Designing a minibinder for a TetR family regulator

The binder covers a mostly helical surface on a TetR family transcriptional regulator from Actinomycetes. One part of this surface is polar and rich in arginine, while the adjoining part presents aromatic and other hydrophobic side chains. Every structure here is predicted, and every binding outcome comes from computation, not experiment.

Target sequence: MRADTRTRIQEVALRLFTEQGYEATSLREIAEELGVTKAALYYHFKTKDDIVASLVDLRVAEIEELVEWARARPKTSATRHELLERYAANLTRPSHLEVTRFLERNQTALREHPKLIKMREAMLALRAELSEPGATPVERISRSLALFALHAGKWMTAQDGLTDDEIAEASMEVARRLADM

Starting binder: GLKERLLREMDEYDGTDFDDLQDRLQDAMNEDYDRLGGLSESAKRYHSIFFFLNLFVDDPFVHVSIFKFFVSQ

A model of the two together, with the target as the first chain:
């Protein structure tokens, strides 16, 4: 099944934004790459900002759903471990990887974009949900490091010849131990 | 190279205008191409570290210290 036109615009825009930068990419270039008129693109998105907003919406929704899930549950080791599993599962989704690559290159140019501000606030809320109100500073730091460890494993082991699966397993084990401290 | 450029920018940071430092670091990483015209592997690695430090670390000096550590490796 072919993706609809809106989805195709998002995919092309994401690739161009990632490859050449957000500021350097025009709506005309996106339309040309897709093989549609600028008017046809305008039907779906009025500005580059609107495309960025649509690309980030899914990432924000994922984080906010996880925050809401965590708020509905007791702050136990089991809840923290499940939160880590759910967070890690989101990291491997193709749309998440592509949006992350876009943000890695463009975050400073877009620091004041409302959706990026909302994403950062959602991440702060998620970090807060890892600890109960009475948690010690050691516990709070360890649990924040648990989330960070899921990203850092590949950076810390780049020279070790490990497979992606080995890195993911080790990173999750480190994250679980940090979350139990 | 890129490593040296990033370290120099961070060493020169005096605690003022963290946004400007971030812009300069991002530009450096976005400008480091390999022979094939894509971003170098170093730039991709540093981009990832830099992005996630911005998500997890609020204090500019802590951010710089950690990023400097990873770039120095």
């Amino acid at each position: 099944m072919r993706a609809d036109t809106r989805t195709r615009i998002q995919e092309v825009a994401l690739r161009l934004f990632t490859e050449q930068g957000y500021e350097a990419t025009s709506l005309r270039e996106i339309a040309e790459e897709l093989g549609v008129t600028k008017a046809a693109l305008y039907y779906h998105f009025k500005t580059k900002d609107d495309i960025v907003a649509s690309l980030v919406d899914l990432r924000v929704a994922e984080i906010e759903e996880l925050v809401e899930w965590a708020r509905a549950r007791p702050k136990t080791s089991a809840t923290r471990h499940e939160l880590l599993e759910r967070y890690a599962a989101n990291l491997t989704r193709p749309s998440h990887l592509e949006v992350t690559r876009f943000l890695e290159r463009n975050q400073t140019a877009l620091r004041e974009h409302p959706k990026l501000i909302k994403m950062r606030e959602a991440m702060l809320a998620l970090r807060a949900e890892l600890s109960e109100p009475g948690a010690t500073p050691v516990e709070r730091i360890s649990r924040s490091l648990a989330l960070f460890a899921l990203h850092a494993g590949k950076w810390m082991t780049a020279q070790d010849g490990l497979t992606d699966d080995e890195i993911a397993e080790a990173s999750m084990e480190v994250a679980r131990r940090l979350a139990d401290m | 190279g890129l490593k040296e450029r990033l370290l120099r920018e961070m060493d020169e940071y005096d605690g003022t205008d963290f946004d400007d430092l971030q812009d300069r670091l991002q530009d450096a990483m976005n400008e480091d191409y390999d022979r094939l015209g894509g971003l170098s592997e170093s730039a991709k690695r540093y981009h990832s570290i830099f992005f996630f430090l911005n998500l997890f670390v609020d204090d500019p000096f802590v951010h710089v210290s950690i990023f400097k550590f990873f770039v120095s490796q």

The binder has 73 residues, and any residue named with a higher number belongs to the target. Each design modifies the reference, meaning the best design so far, which is initially the starting binder.

Problem. Suppose the binder has leucine in place of Gln26, aspartate in place of Ser48 and tyrosine in place of Phe56. Is that a predicted upgrade for binding?

Solution. No, a predicted downgrade. Leu26 packs against the target but loses the glutamine's hydrogen bonds to Thr108 and the backbone of Glu104 and Arg105. Asp48 gains a salt bridge to target Lys154, yet sits near the similarly charged Glu104. Tyr56 adds a hydrogen bond to the Ser144 backbone. Lost bonds and repulsion may outweigh the gains, although no change is tested alone.

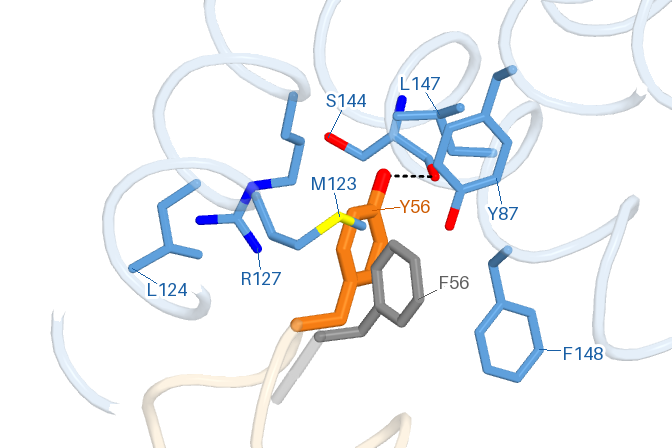
Tyrosine (orange) in place of Phe56 (gray), with target residues including Arg127, Ser144 and Phe148 in blue. The close-ups each come from a single predicted structure, whose polar contacts are dashed; the discussion ignores those that don't recur across predictions.

Problem. How is a design with tyrosine in place of both Asp23 and Asn30 expected to bind compared with the reference?

Solution. It is expected to bind much more weakly. On the binder's second helix, Asp23 forms a salt bridge with target Arg111, and Asn30 hydrogen-bonds to Arg105. The tyrosines merely rest against these arginines, which suggests that bulk is a poor substitute for polar pairing here.

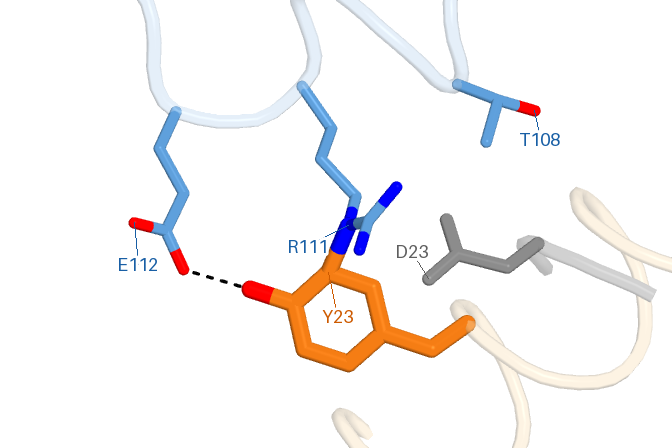
Tyrosine in place of Asp23, with target Thr108, Arg111 and Glu112.

Problem. Is a design with proline in place of Leu55 and valine in place of Phe56 worth synthesizing for tighter binding?

Solution. No, it is predicted to bind far worse. No reliable pose emerges, so the new contacts are unknown. Proline may disrupt the binder's third helix, and valine probably cannot span the surface that Phe56 covers, which includes target Met123, Leu147 and Phe148.

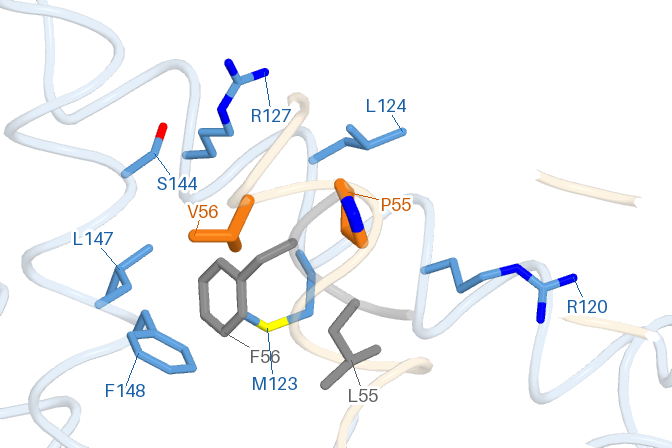
Proline in place of Leu55 and valine in place of Phe56, with target Met123, Arg127 and Phe148.

Problem. Does predicted binding improve with asparagine in place of Asp19, phenylalanine in place of Leu55 and isoleucine in place of Phe56?

Solution. No, predicted binding worsens. Neutral Asn19 loses the salt bridge to target Arg111, and Ile56 only grazes Arg127, abandoning the ring's broad contacts. Phe55 gains packing against Met119 and Arg120, apparently too little to compensate.

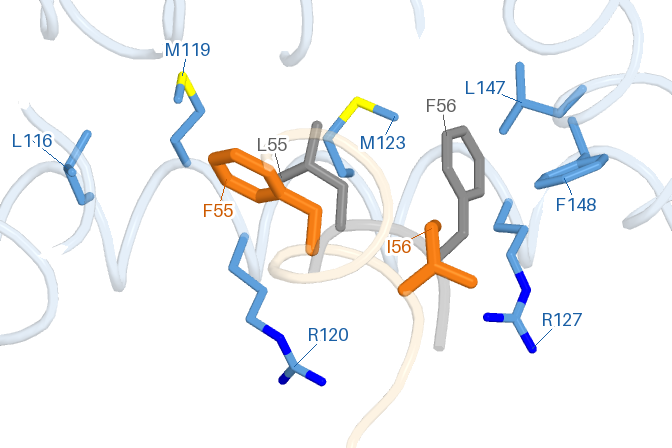
Phenylalanine in place of Leu55 and isoleucine in place of Phe56, with target Met119, Arg120 and Arg127.

Problem. Suppose histidine goes in place of Asn30, methionine in place of Phe52 and tyrosine in place of Phe56. Is that an upgrade?

Solution. No, a large downgrade in modelled binding. His30 keeps the hydrogen bonds to target Arg105, while Met52 keeps His151 and Trp155 but loses Thr100. Tyr56 bonds to the Phe148 backbone and no longer packs against Met123 or His151. Looser packing along the binder's third helix is a possible cause.

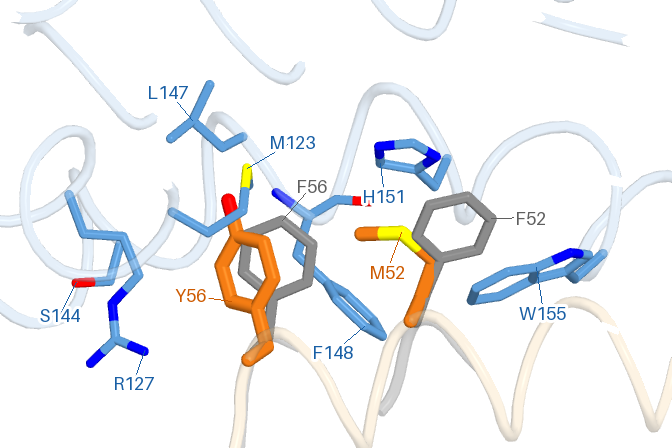
Methionine in place of Phe52 and tyrosine in place of Phe56, with target Phe148, His151 and Trp155.

Problem. How does a design with asparagine in place of Gln22 and methionine in place of Leu55 compare with the reference?

Solution. Its computed binding is weaker. Position 22 skims target Thr108 and Arg111 either way, and Met55 settles against Met119, Arg120 and Met123, which leucine only brushes. These contacts do not explain the decline.

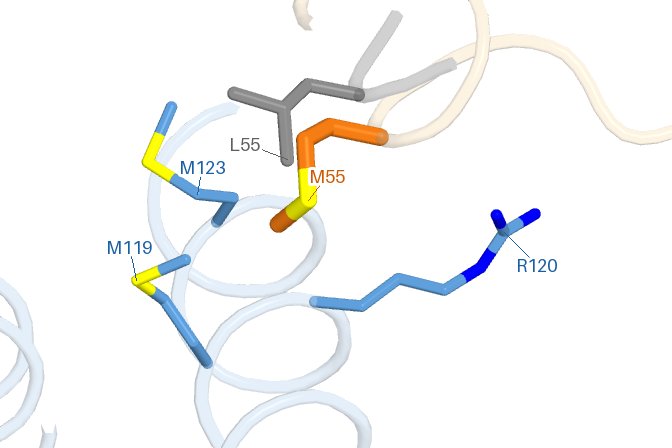
Methionine in place of Leu55, with target Met119, Arg120 and Met123.

Problem. Is it worth making a design with leucine in place of Tyr33, phenylalanine in place of Ile49 and asparagine in place of Phe56?

Solution. No, it is expected to bind worse. Leu33 loses a faint contact with target Arg105, and Phe49 meets Trp155 as isoleucine does. Asn56 hydrogen-bonds to Arg127 and touches Phe148 but gives up Met123, Leu147 and His151. A small polar side chain seems ill suited to this largely hydrophobic spot.

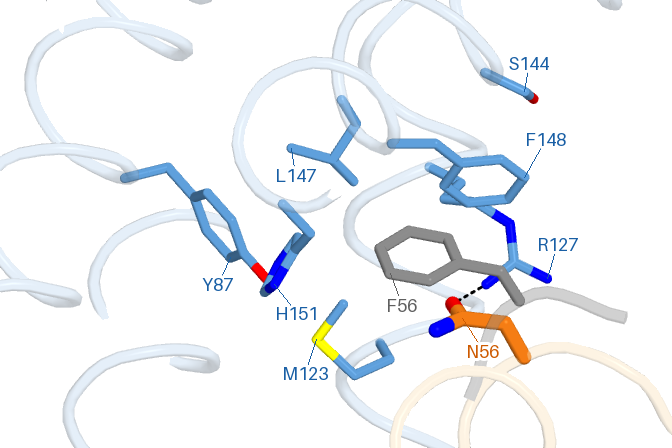
Asparagine in place of Phe56, with target Met123, Arg127, Leu147 and Phe148.

Problem. Does glutamine in place of Asp23, together with arginine in place of Ser48, improve predicted binding?

Solution. No, the prediction is far worse, and the binder cannot be placed with confidence. Glutamine removes a charge that pairs with target Arg111. Arginine may be crowded where the small serine hydrogen-bonds to Trp155, or repelled by nearby Lys154.

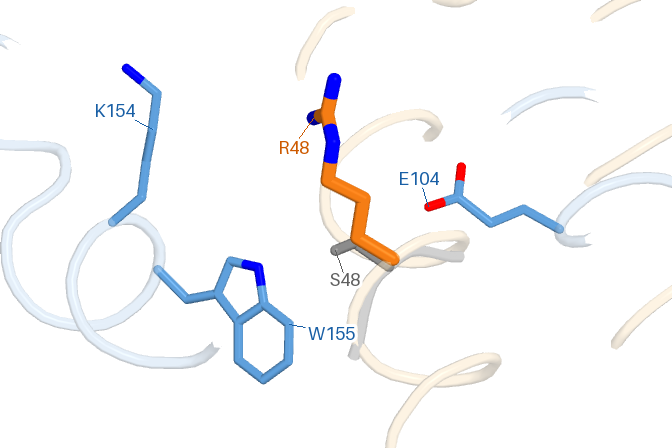
Arginine in place of Ser48, with target Glu104, Lys154 and Trp155.

Problem. Suppose a design carries alanine in place of Asn30 and phenylalanine in place of both Leu39 and Leu53. Is that an upgrade?

Solution. No, it is a large predicted downgrade, with no dependable pose. In the reference, Asn30 and Leu39 engage target Arg105, and Leu53 lies against Phe148. Alanine cannot make the asparagine's side-chain hydrogen bonds, but the part played by the new rings is unclear.

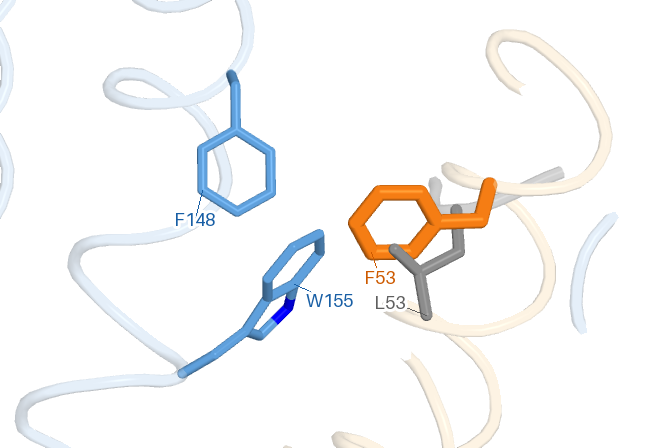
Phenylalanine in place of Leu53, with target Phe148 and Trp155.

Problem. How does binding compare with the reference given glutamate in place of Ser48, aspartate in place of Ile49 and phenylalanine in place of Leu53?

Solution. It is predicted to be weaker. Glu48 loses the serine's hydrogen bond to target Trp155 and brings negative charge close to Glu104. Asp49 supplies its own bond to Trp155, and Phe53 reaches both Phe148 and Trp155. The cost may lie in repulsion and in placing acids against an aromatic surface.

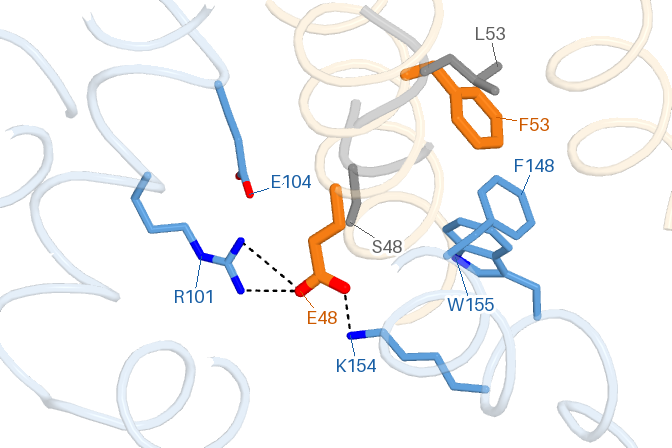
Glutamate in place of Ser48 and phenylalanine in place of Leu53, with target Glu104, Phe148 and Trp155.

Problem. Does a design with leucine in place of Ile49, glutamate in place of Leu53 and phenylalanine in place of Asp58 merit synthesis?

Solution. No, its modelled binding is worse. Leu49 still contacts target Trp155, but Glu53 loses the leucine's hold on Phe148. Phe58 reaches that ring from a binder loop, which may not make up for trading a hydrophobic helix residue for a charged one.

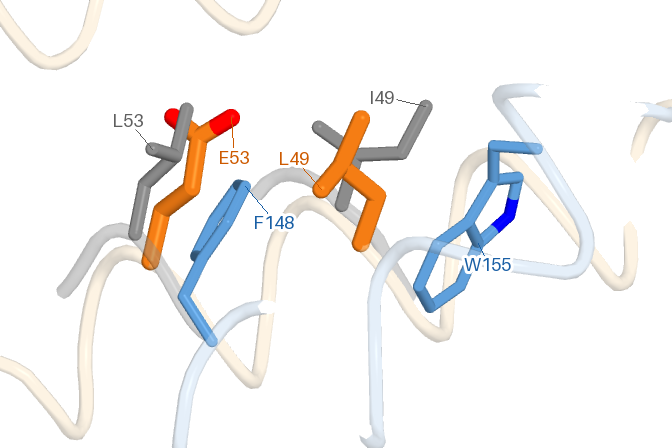
Leucine in place of Ile49 and glutamate in place of Leu53, with target Phe148 and Trp155.

Problem. Does binding improve with glutamine in place of Asp19, tryptophan in place of His47 and asparagine in place of Phe51?

Solution. No, it is predicted to be far worse, and the pose is uncertain. In the reference, Asp19 pairs with target Arg111, His47 bonds to the Glu104 backbone, and Phe51 covers a patch including Leu103 and Met119. Removing the charge, enlarging the histidine or losing the phenyl ring could each contribute.

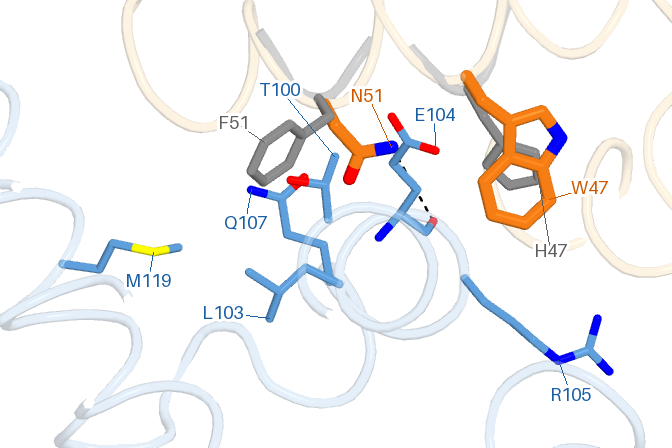
Tryptophan in place of His47 and asparagine in place of Phe51, with target Leu103, Glu104 and Met119.

Problem. Suppose the binder has tyrosine in place of Phe56 and glutamate in place of Phe61. Is that an upgrade?

Solution. Yes, a predicted upgrade, and this design becomes the reference. Tyr56 keeps a ring against target Met123, Arg127 and Leu147 and adds a hydrogen bond to the Ser144 backbone. Elsewhere, binder Asp34 gains a salt bridge to Arg105, while Gln26 loses some hydrogen bonding. Position 61 has no steady target contact before or after. The tyrosine's hydroxyl plausibly helps, but Tyr56 also appears in two poorer designs, so the accompanying changes matter and it cannot take sole credit.

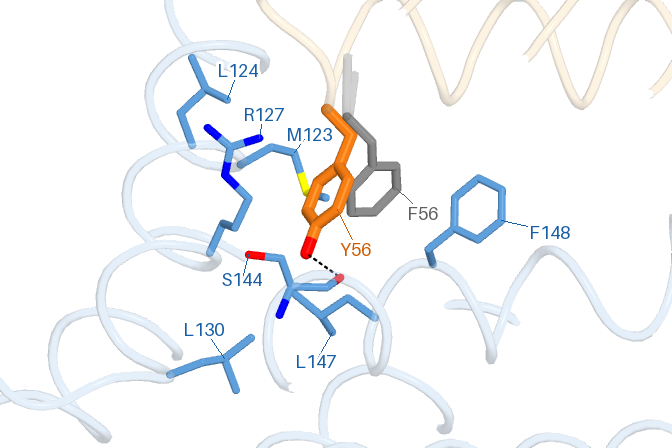
Tyrosine in place of Phe56, with target Met123, Arg127, Ser144 and Leu147.

Problem. How does a design with asparagine in place of Asp17, glutamate in place of Leu39 and alanine in place of Ser42 compare with the reference?

Solution. It is predicted to bind more tightly, and all three changes carry forward. None of these positions steadily touches the target in either design, so the contacts offer no explanation. Alanine might stabilize the binder's third helix, and the two loop changes might suit exposure to water.

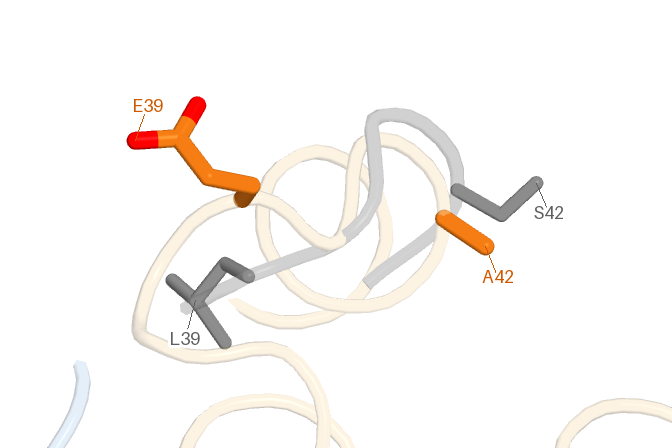
Glutamate in place of Leu39 and alanine in place of Ser42, with the old binder overlaid on the new pose and no target residue near enough to draw.

Problem. Is a design with leucine in place of Met10, alanine in place of Met29 and leucine in place of Phe67 worth synthesizing for tighter binding?

Solution. Yes, likely so, since its computed binding is better, and it becomes the reference. The changes lie in three different binder helices, and neither old nor new residues hold a target contact. Elsewhere, binder Leu53 gains packing against Phe148 and Phe69 against Met156, while Gln26, Phe50 and Phe51 lose some. The helices may be settling differently, an indirect effect that cannot be traced to one change.

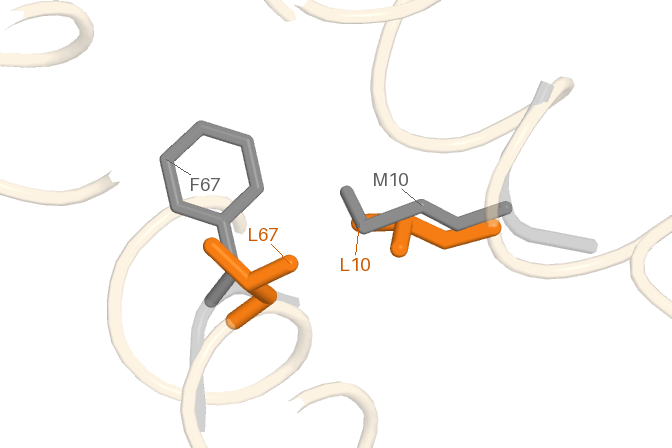
Leucine in place of both Met10 and Phe67, with no target residue near enough to draw.

Problem. Does tryptophan in place of Phe50, with methionine in place of Leu53, improve predicted binding?

Solution. No, predicted binding becomes far worse. Trp50 makes fuller contact with target Gln107, and new hydrogen bonds form to that residue. However, Met53 scarcely reaches Phe148, and binder Ile66 also loses its packing there. Covering Phe148 may matter more than extra bonds to Gln107.

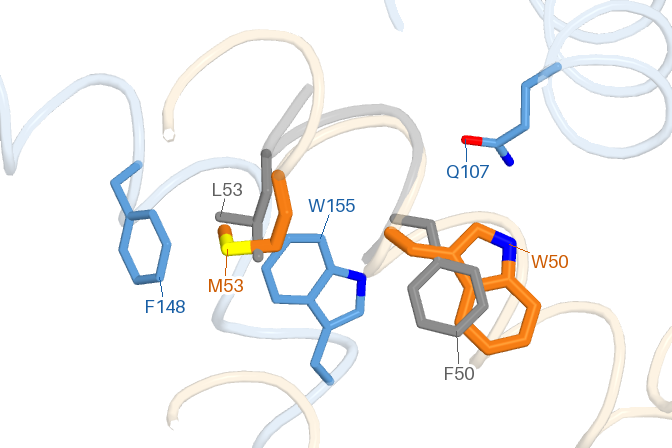
Tryptophan in place of Phe50 and methionine in place of Leu53, with target Gln107, Phe148 and Trp155.

Problem. Suppose tyrosine goes in place of Asp19, asparagine in place of Gln26 and serine in place of Asn54. Is that an upgrade?

Solution. No, a downgrade in expected binding. Tyr19 trades the salt bridge with target Arg111 for a hydrogen bond to Glu112. The shorter Asn26 still bonds to Gln107 but not to the backbone of Glu104 and Arg105. Ser54 preserves the backbone bond to Arg120, so the first two changes look the likelier causes.

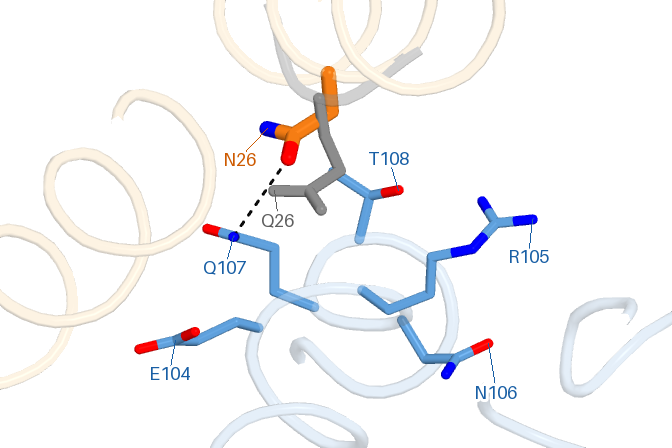
Asparagine in place of Gln26, with target Glu104, Arg105, Gln107 and Thr108.

Problem. How does a design with valine in place of Ile66 and lysine in place of Phe70 bind compared with the reference?

Solution. It is predicted to bind much more weakly. On the binder's fourth helix, Val66 loses contact with target Phe148, and Lys70 keeps Trp155 but loses Phe148 and Met156. Binder Leu53 also leaves Phe148, and Arg45 and Ser48 lose their hydrogen bonds to Trp155. Together, the shorter side chain and the new charge appear to loosen the hold on this hydrophobic patch.

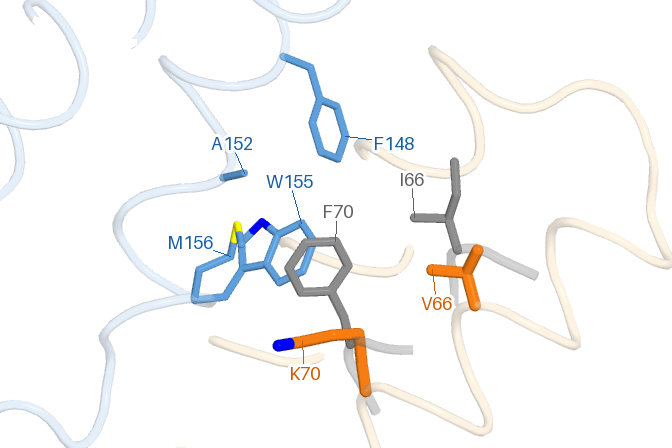
Valine in place of Ile66 and lysine in place of Phe70, with target Phe148, Trp155 and Met156.

The best design overall carries Leu10, Asn17, Ala29, Glu39, Ala42, Tyr56, Glu61 and Leu67. It is predicted to bind far better than the starting binder, with a confidently modelled interface.

Final binder: GLKERLLRELDEYDGTNFDDLQDRLQDAANEDYDRLGGESEAAKRYHSIFFFLNLYVDDPEVHVSILKFFVSQ

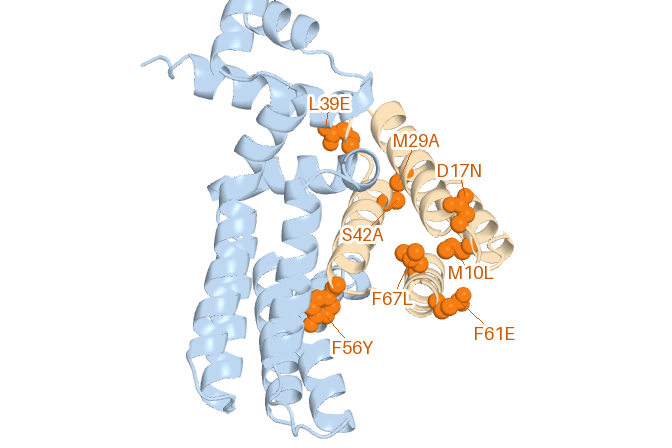
The whole final complex, with the target in pale blue, the binder in pale orange and side chains that differ from the start as orange spheres.

On the target's polar side, the predictions favor acids and amides along the binder's second helix. Asp19 and Asp23 pair with target Arg111, Asp34 pairs with Arg105, and Gln26 and Asn30 hydrogen-bond to the target backbone, with His47 packing alongside from the third helix.

On the hydrophobic side, they favor aromatic rings at binder positions 51, 52 and 56, where tyrosine at 56 can also bond to the Ser144 backbone. Nonpolar residues at 49, 53, 66, 69 and 70 cover target Phe148, Trp155 and Met156, and a small, neutral serine suits position 48. Positions away from the interface also deserve attention, since Tyr56 is the only retained change that steadily touches the target.

Because every design combines changes, the cautions remain inferences. The predictions argue against removing the acids facing Arg111, shrinking the ring at 56, putting charge at 48, or weakening the nonpolar cover over Phe148, even in exchange for new contacts elsewhere.